A binder to this site had to cover exposed hydrophobic side chains while also satisfying the backbone of a strand edge and the charged groups nearby, all of which would lose contact with water in a complex. The target was the Bacteriophage T5 Orf172 DNA-binding domain-containing protein of Trichomonas vaginalis, and the binder was a 90-residue minibinder.

The target sequence, possibly a single domain, was: MISVRFYGTTAYLIDKSLIPIVLLWLDPVVGYNFITYGSFDSERCSEGLLYIVQKPKDFNTKRYKIGRTYNITQRYDSTVNRVKVVFVNDMRAAETELLEKFEKMYGAPTKGKETFEVDEIDKAIKLFDEVAEKYM

The starting binder was: GLRPEAELLPGGRLRIIVSLESDPSREVTAEMDVDNFLIYHIAYAEYLLKRGDRDRARETLRKALFVVERVEKESPRFSPYKREILSLLQ

Backbone model:
């Protein structure tokens, strides 16, 4: 029995001839990268999730965290308010622009590079969506 | 083709079994976080729709629908995912 792991998923298969099932059915990004490029390399993969979340310690405050990830629940479990999550074709570029726009609108981030004091979350979601659409 | 099966496990884990219809003894079993699976597939389908790739979006949504229909029977907390999937399939 063989195990294959990718982004918090573990697949078990009798032999290697079944790897295409894993890649095409179980994870559409990994599968389509294999079809397109003949392999998967997470260091070269630009696609992924862009997010706004609020961790439990920040509930009832104006603090929200933005970022990028390949697996939202690996970093943010069910106790986290996942305010907005979208898929983009260049999550590094999208995150860079998002951070710049959020800093311009809300000021320098607090406690690191990714947490912002947001006055109205609905307006922040609109800005987030405007940035994300450029990378869709 | 392929024949999928899905079940909800304790702790919000998802088990998917995918076998070959031509040889059902040949199968892959996978385990993952169910919320990540559904969130990821919905987000990816929305992305595909924005790009005009309706065929791949519908394929992605059908996989999510297959899973959510089975897990919501065990826990109603997944019903909001099903509503979103069905909305996008229209």
């Amino acid at each position: 029995m063989i195990s294959v792991r990718f982004y918090g998923t573990t697949a078990y298969l009798i032999d290697k001839s079944l790897i295409p099932i894993v890649l095409l059915w179980l994870d559409p990004v990994v599968g389509y990268n294999f079809i397109t490029y003949g392999s998967f390399d997470s260091e070269r993969c630009s696609e992924g999730l862009l997010y706004i979340v609020q961790k439990p310690k920040d509930f009832n405050t104006k603090r929200y965290k933005i970022g990028r990830t390949y697996n939202i629940t690996q970093r943010y479990d069910s106790t986290v308010n996942r305010v907005k999550v979208v898929f983009v074709n260049d999550m590094r570029a999208a995150e860079t622009e998002l951070l710049e726009k959020f800093e311009k609108m809300y000021g320098a981030p607090t406690k690191g590079k990714e947490t912002f004091e947001v006055d109205e979350i609905d307006k922040a979601i609109k800005l987030f969506d405007e940035v994300a659409e450029k990378y869709m | 083709g392929l024949r999928p099966e899905a079940e909800l496990l304790p702790g919000g884990r998802l088990r998917i079994i995918v076998s070959l219809e031509s040889d059902p003894s040949r199968e892959v079993t996978a385990e993952m976080d169910v919320d990540n699976f559904l969130i990821y597939h919905i987000a990816y389908a929305e992305y595909l729709l924005k790009r005009g790739d309706r065929d791949r979006a519908r394929e992605t949504l059908r996989k999510a629908l297959f899973v959510v229909e089975r897990v919501e029977k065990e826990s109603p907390r997944f019903s909001p995912y099903k509503r979103e999937i069905l909305s996008l399939l229209q």

All structures were predicted, and every judgement of binding was computed from their interfaces rather than measured.

The first design put glutamine in place of Asn36, a residue of the binder's first helix that hydrogen-bonded to target Asn71 and the backbone of Ile72. As a result, predicted affinity was gained, and this became the running best. Gln36 bonded to the backbone of both target Tyr70 and Ile72, suggesting that the extra methylene brought its amide within better reach of the main chain.

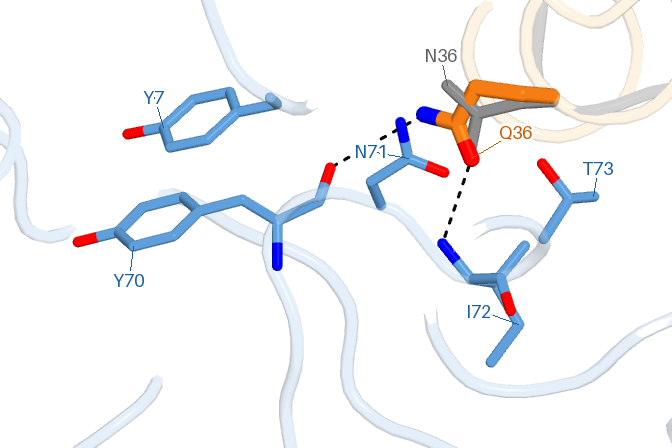
Glutamine (orange) in place of Asn36 (gray), with target residues including Tyr70, Asn71 and Ile72 (blue). In every panel, a dashed line is a polar contact in that particular model; the discussion ignores those that don't recur across predictions.

Leucine in place of Gln36 exchanged that backbone-bonding amide for a hydrocarbon. With leucine installed, the binder was predicted to be far inferior. Leu36 touched only target Asn71, and binder Asp33 lost its hydrogen bond to target Thr73. The target's backbone groups had probably been left without a polar partner.

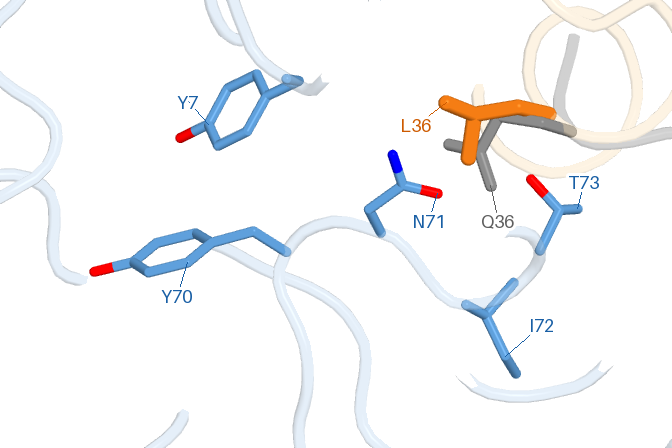
Leucine in place of Gln36, beside target Tyr70, Asn71 and Ile72.

Arginine was next tried in place of Tyr40, which hydrogen-bonded to target Asp27 and lay against Leu49 and Phe87. Computed binding was level with the running best, and tyrosine stayed. Arg40 formed a salt bridge with target Asp27, touched Tyr7 and bonded to the Tyr70 backbone, gains that may have merely offset the lost ring packing.

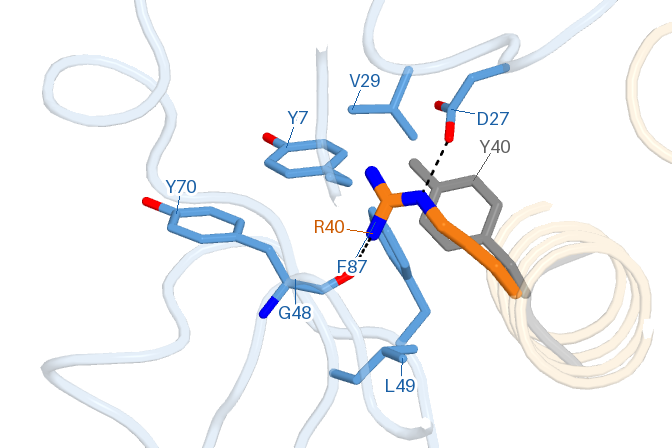
Arginine in place of Tyr40, among target Tyr7, Asp27, Tyr70 and Phe87.

One design combined phenylalanine in place of Val28, leucine in place of Met32 and isoleucine in place of Tyr40. On the target, the valine had touched Leu13, Leu18 and Val22, the methionine Thr9 and Leu26, and the tyrosine Asp27, Leu49 and Phe87. Predicted affinity was lost, and none was kept. Phe28 reached target Ile21 and Leu26, while Leu32 lost target Leu26 and Ile40 lost target Asp27. Either added bulk or the missing hydrogen bond could have been responsible.

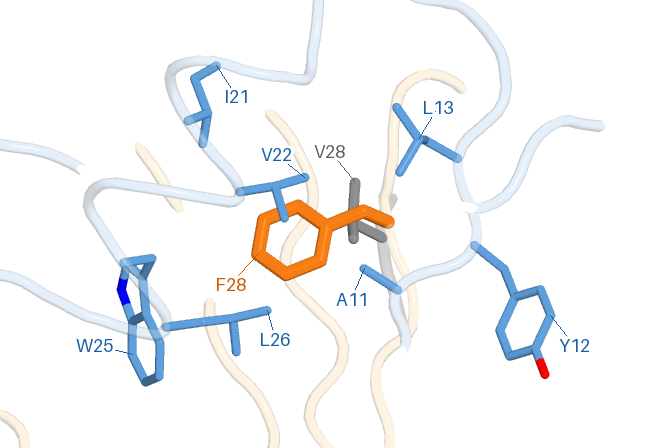
Phenylalanine in place of Val28, near target Leu13, Ile21, Val22 and Leu26.

Another carried leucine in place of Ile16, glutamate in place of Asp35 and tyrosine in place of Phe37. The isoleucine had rested on target Trp25 and Leu26, the aspartate had grazed Thr73 and Arg82, and the phenylalanine had met Trp25. With these installed, the binder was modelled as superior and became the running best. Leu16 kept the same partners, Glu35 formed a salt bridge with target Arg82, and Tyr37 bonded to the backbone of target Trp25. The new polar links were a plausible cause, although neither was tested alone.

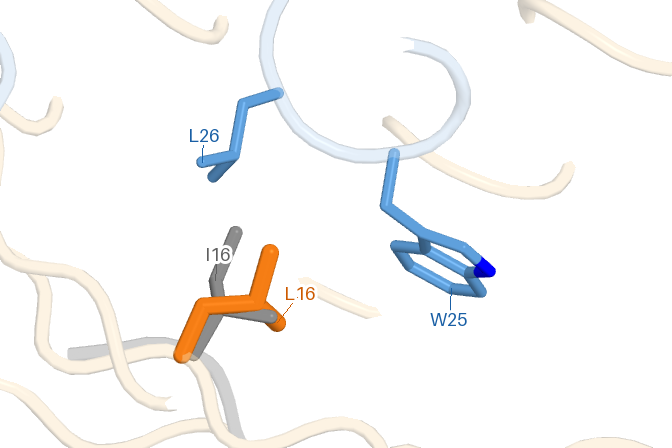
Leucine in place of Ile16, against target Trp25 and Leu26.

In the binder's second helix, valine was put in place of Lys63, which bonded to the backbone of target Leu24 and lay along Trp25. Predicted binding was flat against the running best, so lysine remained. Val63 still touched the tryptophan without making the hydrogen bond, which appeared dispensable in this setting.

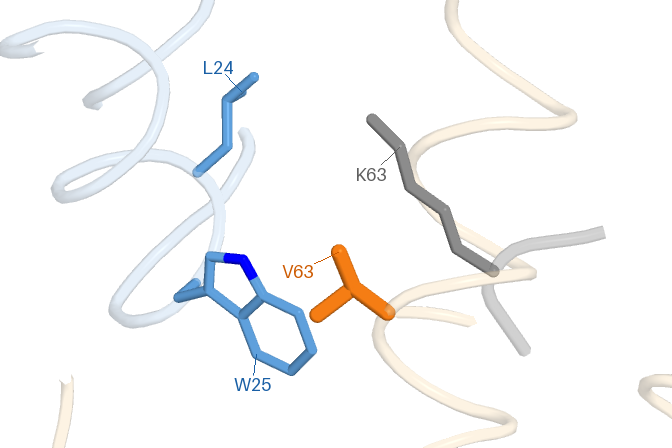
Valine in place of Lys63, beside target Leu24 and Trp25.

Serine in place of Met32 shortened a strand residue that touched target Thr9 and Leu26. Computed affinity was neither gained nor lost, and methionine was retained. Ser32 hydrogen-bonded to target Thr9, perhaps compensating for the lost hydrophobic contact.

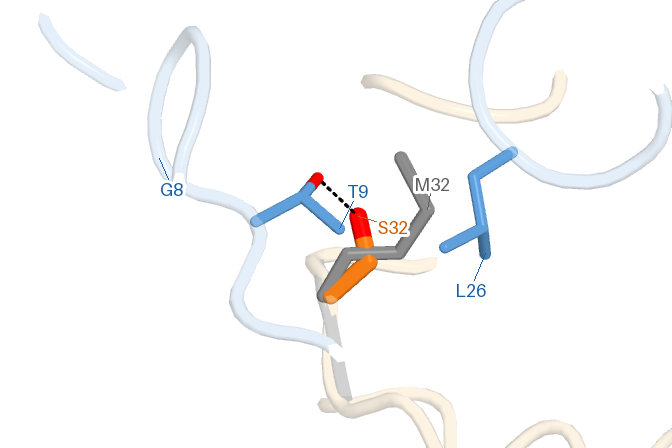
Serine in place of Met32, near target Thr9 and Leu26.

Leucine in place of Val18 was then paired with arginine in place of Tyr40. The valine had contacted target Ile21 and Trp25, and the tyrosine Asp27, Pro28, Leu49 and Phe87. The pair gave a superior binder in the prediction and was carried forward. Binder Leu18 lay against target Val22 and Trp25, while Arg40 again engaged target Asp27, Tyr7 and the Tyr70 backbone. Arginine alone had been neutral, so fuller packing by leucine may have mattered, but the background had since changed and the credit could not be assigned.

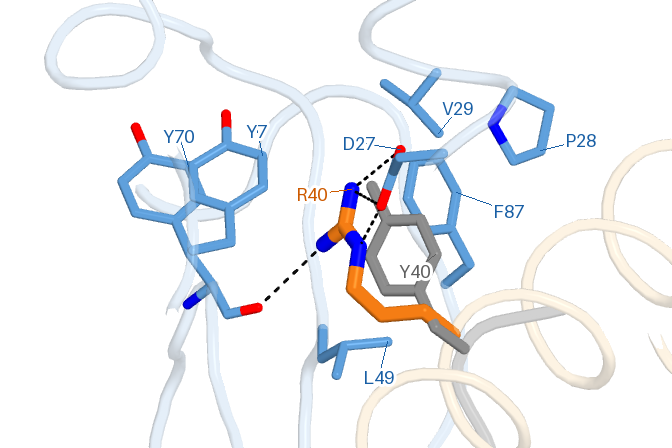
Arginine in place of Tyr40, with target Tyr7, Asp27, Pro28 and Tyr70.

Isoleucine in place of Lys63 again removed the side chain that met target Trp25 and the Leu24 backbone. Modelled binding fell below the running best, and the mutation was dropped. Ile63 touched both residues without a hydrogen bond; elsewhere, binder Arg26 lost its links to target Asp15 and Ser17, and binder Thr29 its backbone pairing with target Tyr12. Valine had been tolerated despite similar losses, so the contacts did not fully explain the difference.

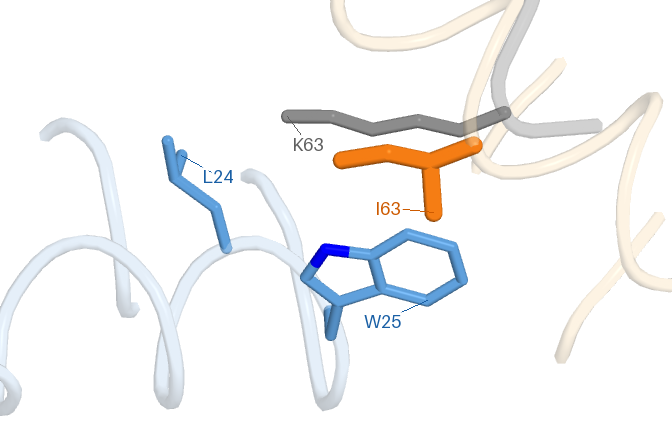
Isoleucine in place of Lys63, beside target Leu24 and Trp25.

At the binder's amino terminus, aspartate was put in place of Gly1, which only brushed target Ile21. The mutation brought neither gain nor loss of predicted affinity and was not adopted. Asp1 made equally little contact, presumably lying too far toward the rim to matter.

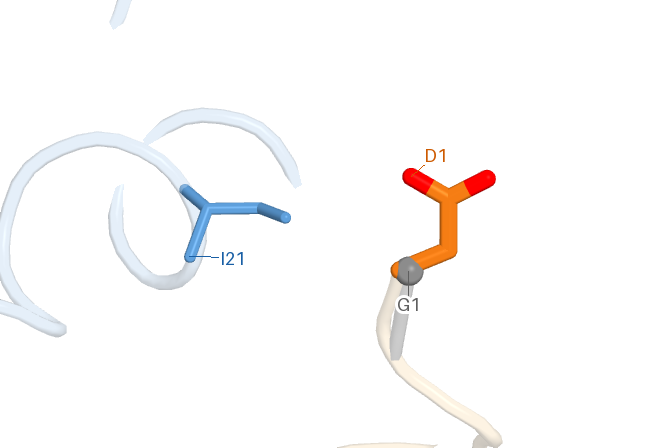
Aspartate in place of Gly1, near target Ile21.

Arginine in place of Leu16 altered a strand residue resting on target Trp25. With arginine installed, the binder was expected to be inferior, and leucine stayed. Arg16 still met the tryptophan, but binder Leu2 lost target Ile21 and Val22, and binder Pro4 lost target Trp25. A long, charged side chain probably unsettled this hydrophobic cluster.

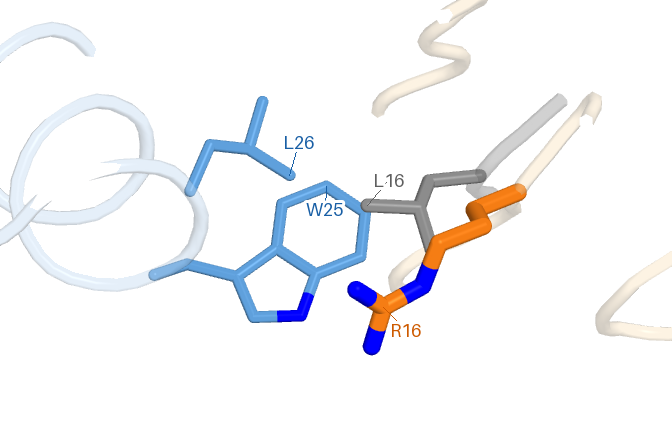
Arginine in place of Leu16, against target Trp25 and Leu26.

Leucine was tried in place of Val28, which sat against target Leu13 and Val22. Computed binding went down relative to the running best, which kept its valine. Leu28 held both contacts and added target Ala11 and Tyr12. Together with the earlier phenylalanine design, this suggested limited room beside the paired strands.

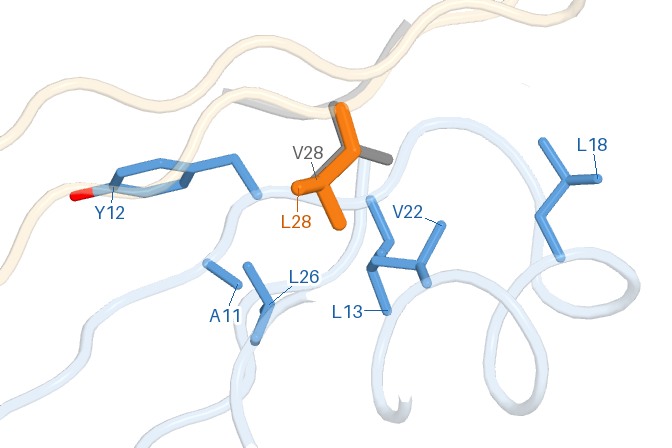
Leucine in place of Val28, among target Ala11, Tyr12, Leu13 and Val22.

Proline in place of Leu2 came with leucine in place of Ile39. The original leucine had covered target Ile21, Val22 and Trp25, and the isoleucine Ile72 and Arg82. As a result, much predicted affinity was lost, and both were discarded. Pro2 retained only target Ile21, and Leu39 only target Arg82. Hydrophobic packing had thinned at separate sites, either of which might have accounted for the fall.

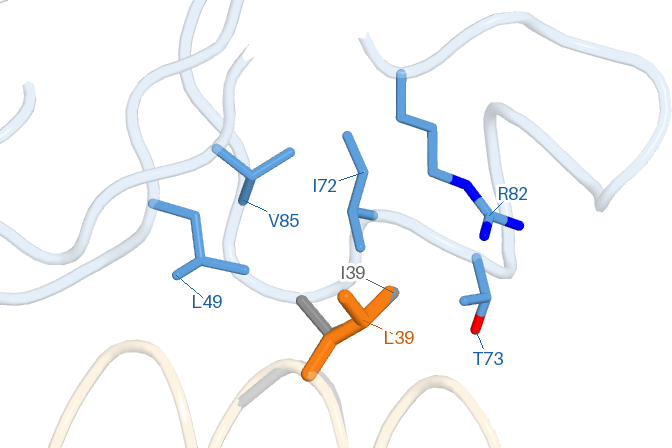
Leucine in place of Ile39, near target Ile72, Arg82 and Val85.

Glycine in place of Glu31 was combined with methionine in place of Gln36. The glutamate's backbone had paired with target Thr10, and the glutamine had bonded to the main chain of Tyr70 and Ile72. With both installed, the binder was modelled as far inferior and was set aside. Gly31 bonded to target Thr9 instead, Met36 touched target Tyr7 and Asn71 without hydrogen bonds, and binder Arg26 and Thr29 lost their polar links. A more flexible strand and the missing amide probably both contributed.

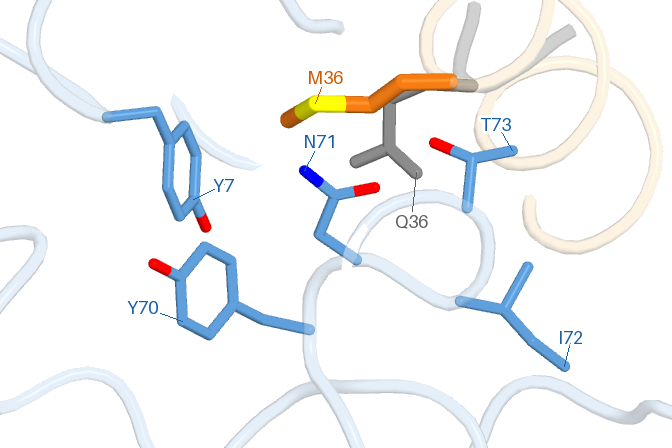
Methionine in place of Gln36, beside target Tyr7, Tyr70, Asn71 and Ile72.

Lysine in place of Glu31 and glutamate in place of Asp33 changed the residues bonded to target Thr10 and Thr73, respectively. Predicted binding was down against the running best, and neither was kept. Lys31 lost the backbone pairing and scarcely reached target Thr9, while Glu33 kept its hydrogen bond to target Thr73 but not its packing. Weakened strand pairing was one possible cause.

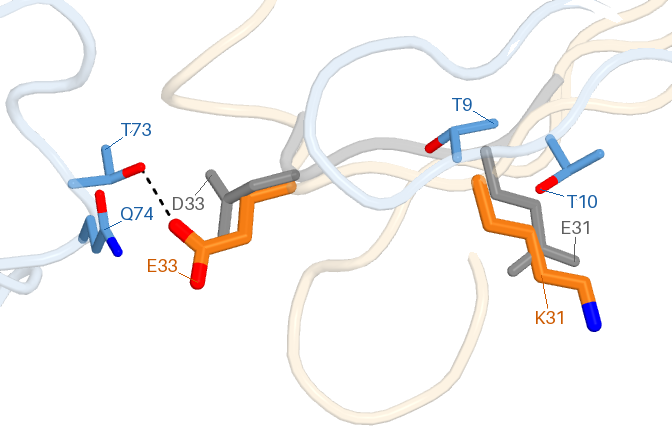
Lysine in place of Glu31 and glutamate in place of Asp33, near target Thr9, Thr10 and Thr73.

Tyrosine in place of Arg40 was tested with tyrosine in place of Phe66. The arginine had engaged target Asp27, Tyr7 and Tyr70, and the phenylalanine had leaned on Trp25. Computed affinity was lost, and the running best stood. Tyr40 hydrogen-bonded to target Asp27 and touched Phe87, giving up the salt bridge and backbone bond, while Tyr66 hardly met target Trp25. Either change could have been costly.

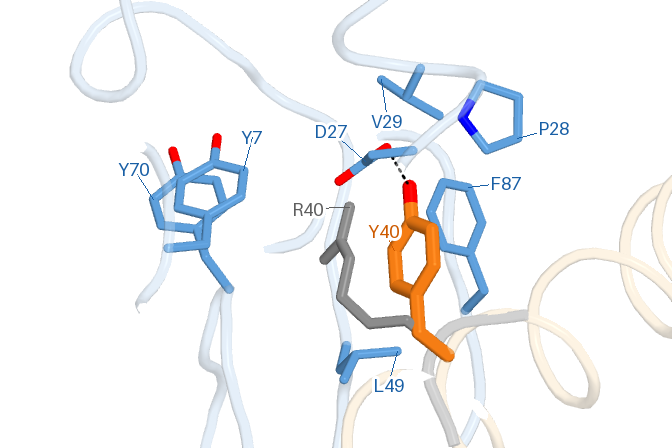
Tyrosine in place of Arg40, among target Tyr7, Asp27, Tyr70 and Phe87.

The best design overall was therefore the eighth, predicted to bind far better than the start through a confidently modelled interface. It had accumulated Leu16, Leu18, Glu35, Gln36, Tyr37 and Arg40, and its sequence was: GLRPEAELLPGGRLRLILSLESDPSREVTAEMDVEQYLIRHIAYAEYLLKRGDRDRARETLRKALFVVERVEKESPRFSPYKREILSLLQ

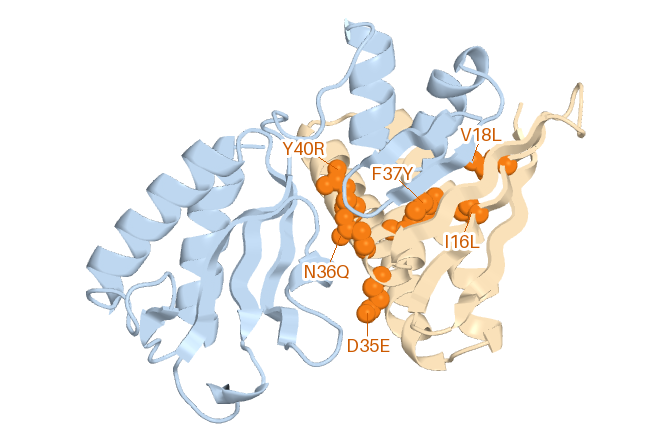
The final complex, with the target pale blue, the binder pale orange and the side chains that differ from the start as orange spheres.

The predictions favored hydrophobic cover for target Ile21, Val22 and Trp25, supplied by binder leucines at positions 2, 16 and 18 together with Phe66. They also favored intact backbone pairing from binder positions 29 and 31 to target Tyr12 and Thr10, with a compact valine at binder position 28. In the binder's first helix, the clearest preference was for glutamine at 36, able to hydrogen-bond to the target backbone. Around it, the best design retained Ile39 and used Glu35, Tyr37 and Arg40 to meet target Arg82, the Trp25 backbone and Asp27, although these three appeared in improved designs only alongside other mutations.

Binder positions 1 and 32 each tolerated a polar substitution, whereas Lys63 was safest left alone. The predictions disfavored a nonpolar side chain at 36, arginine at 16 and extra bulk at 28, as well as combinations that loosened the strand pairing or stripped away hydrophobic packing.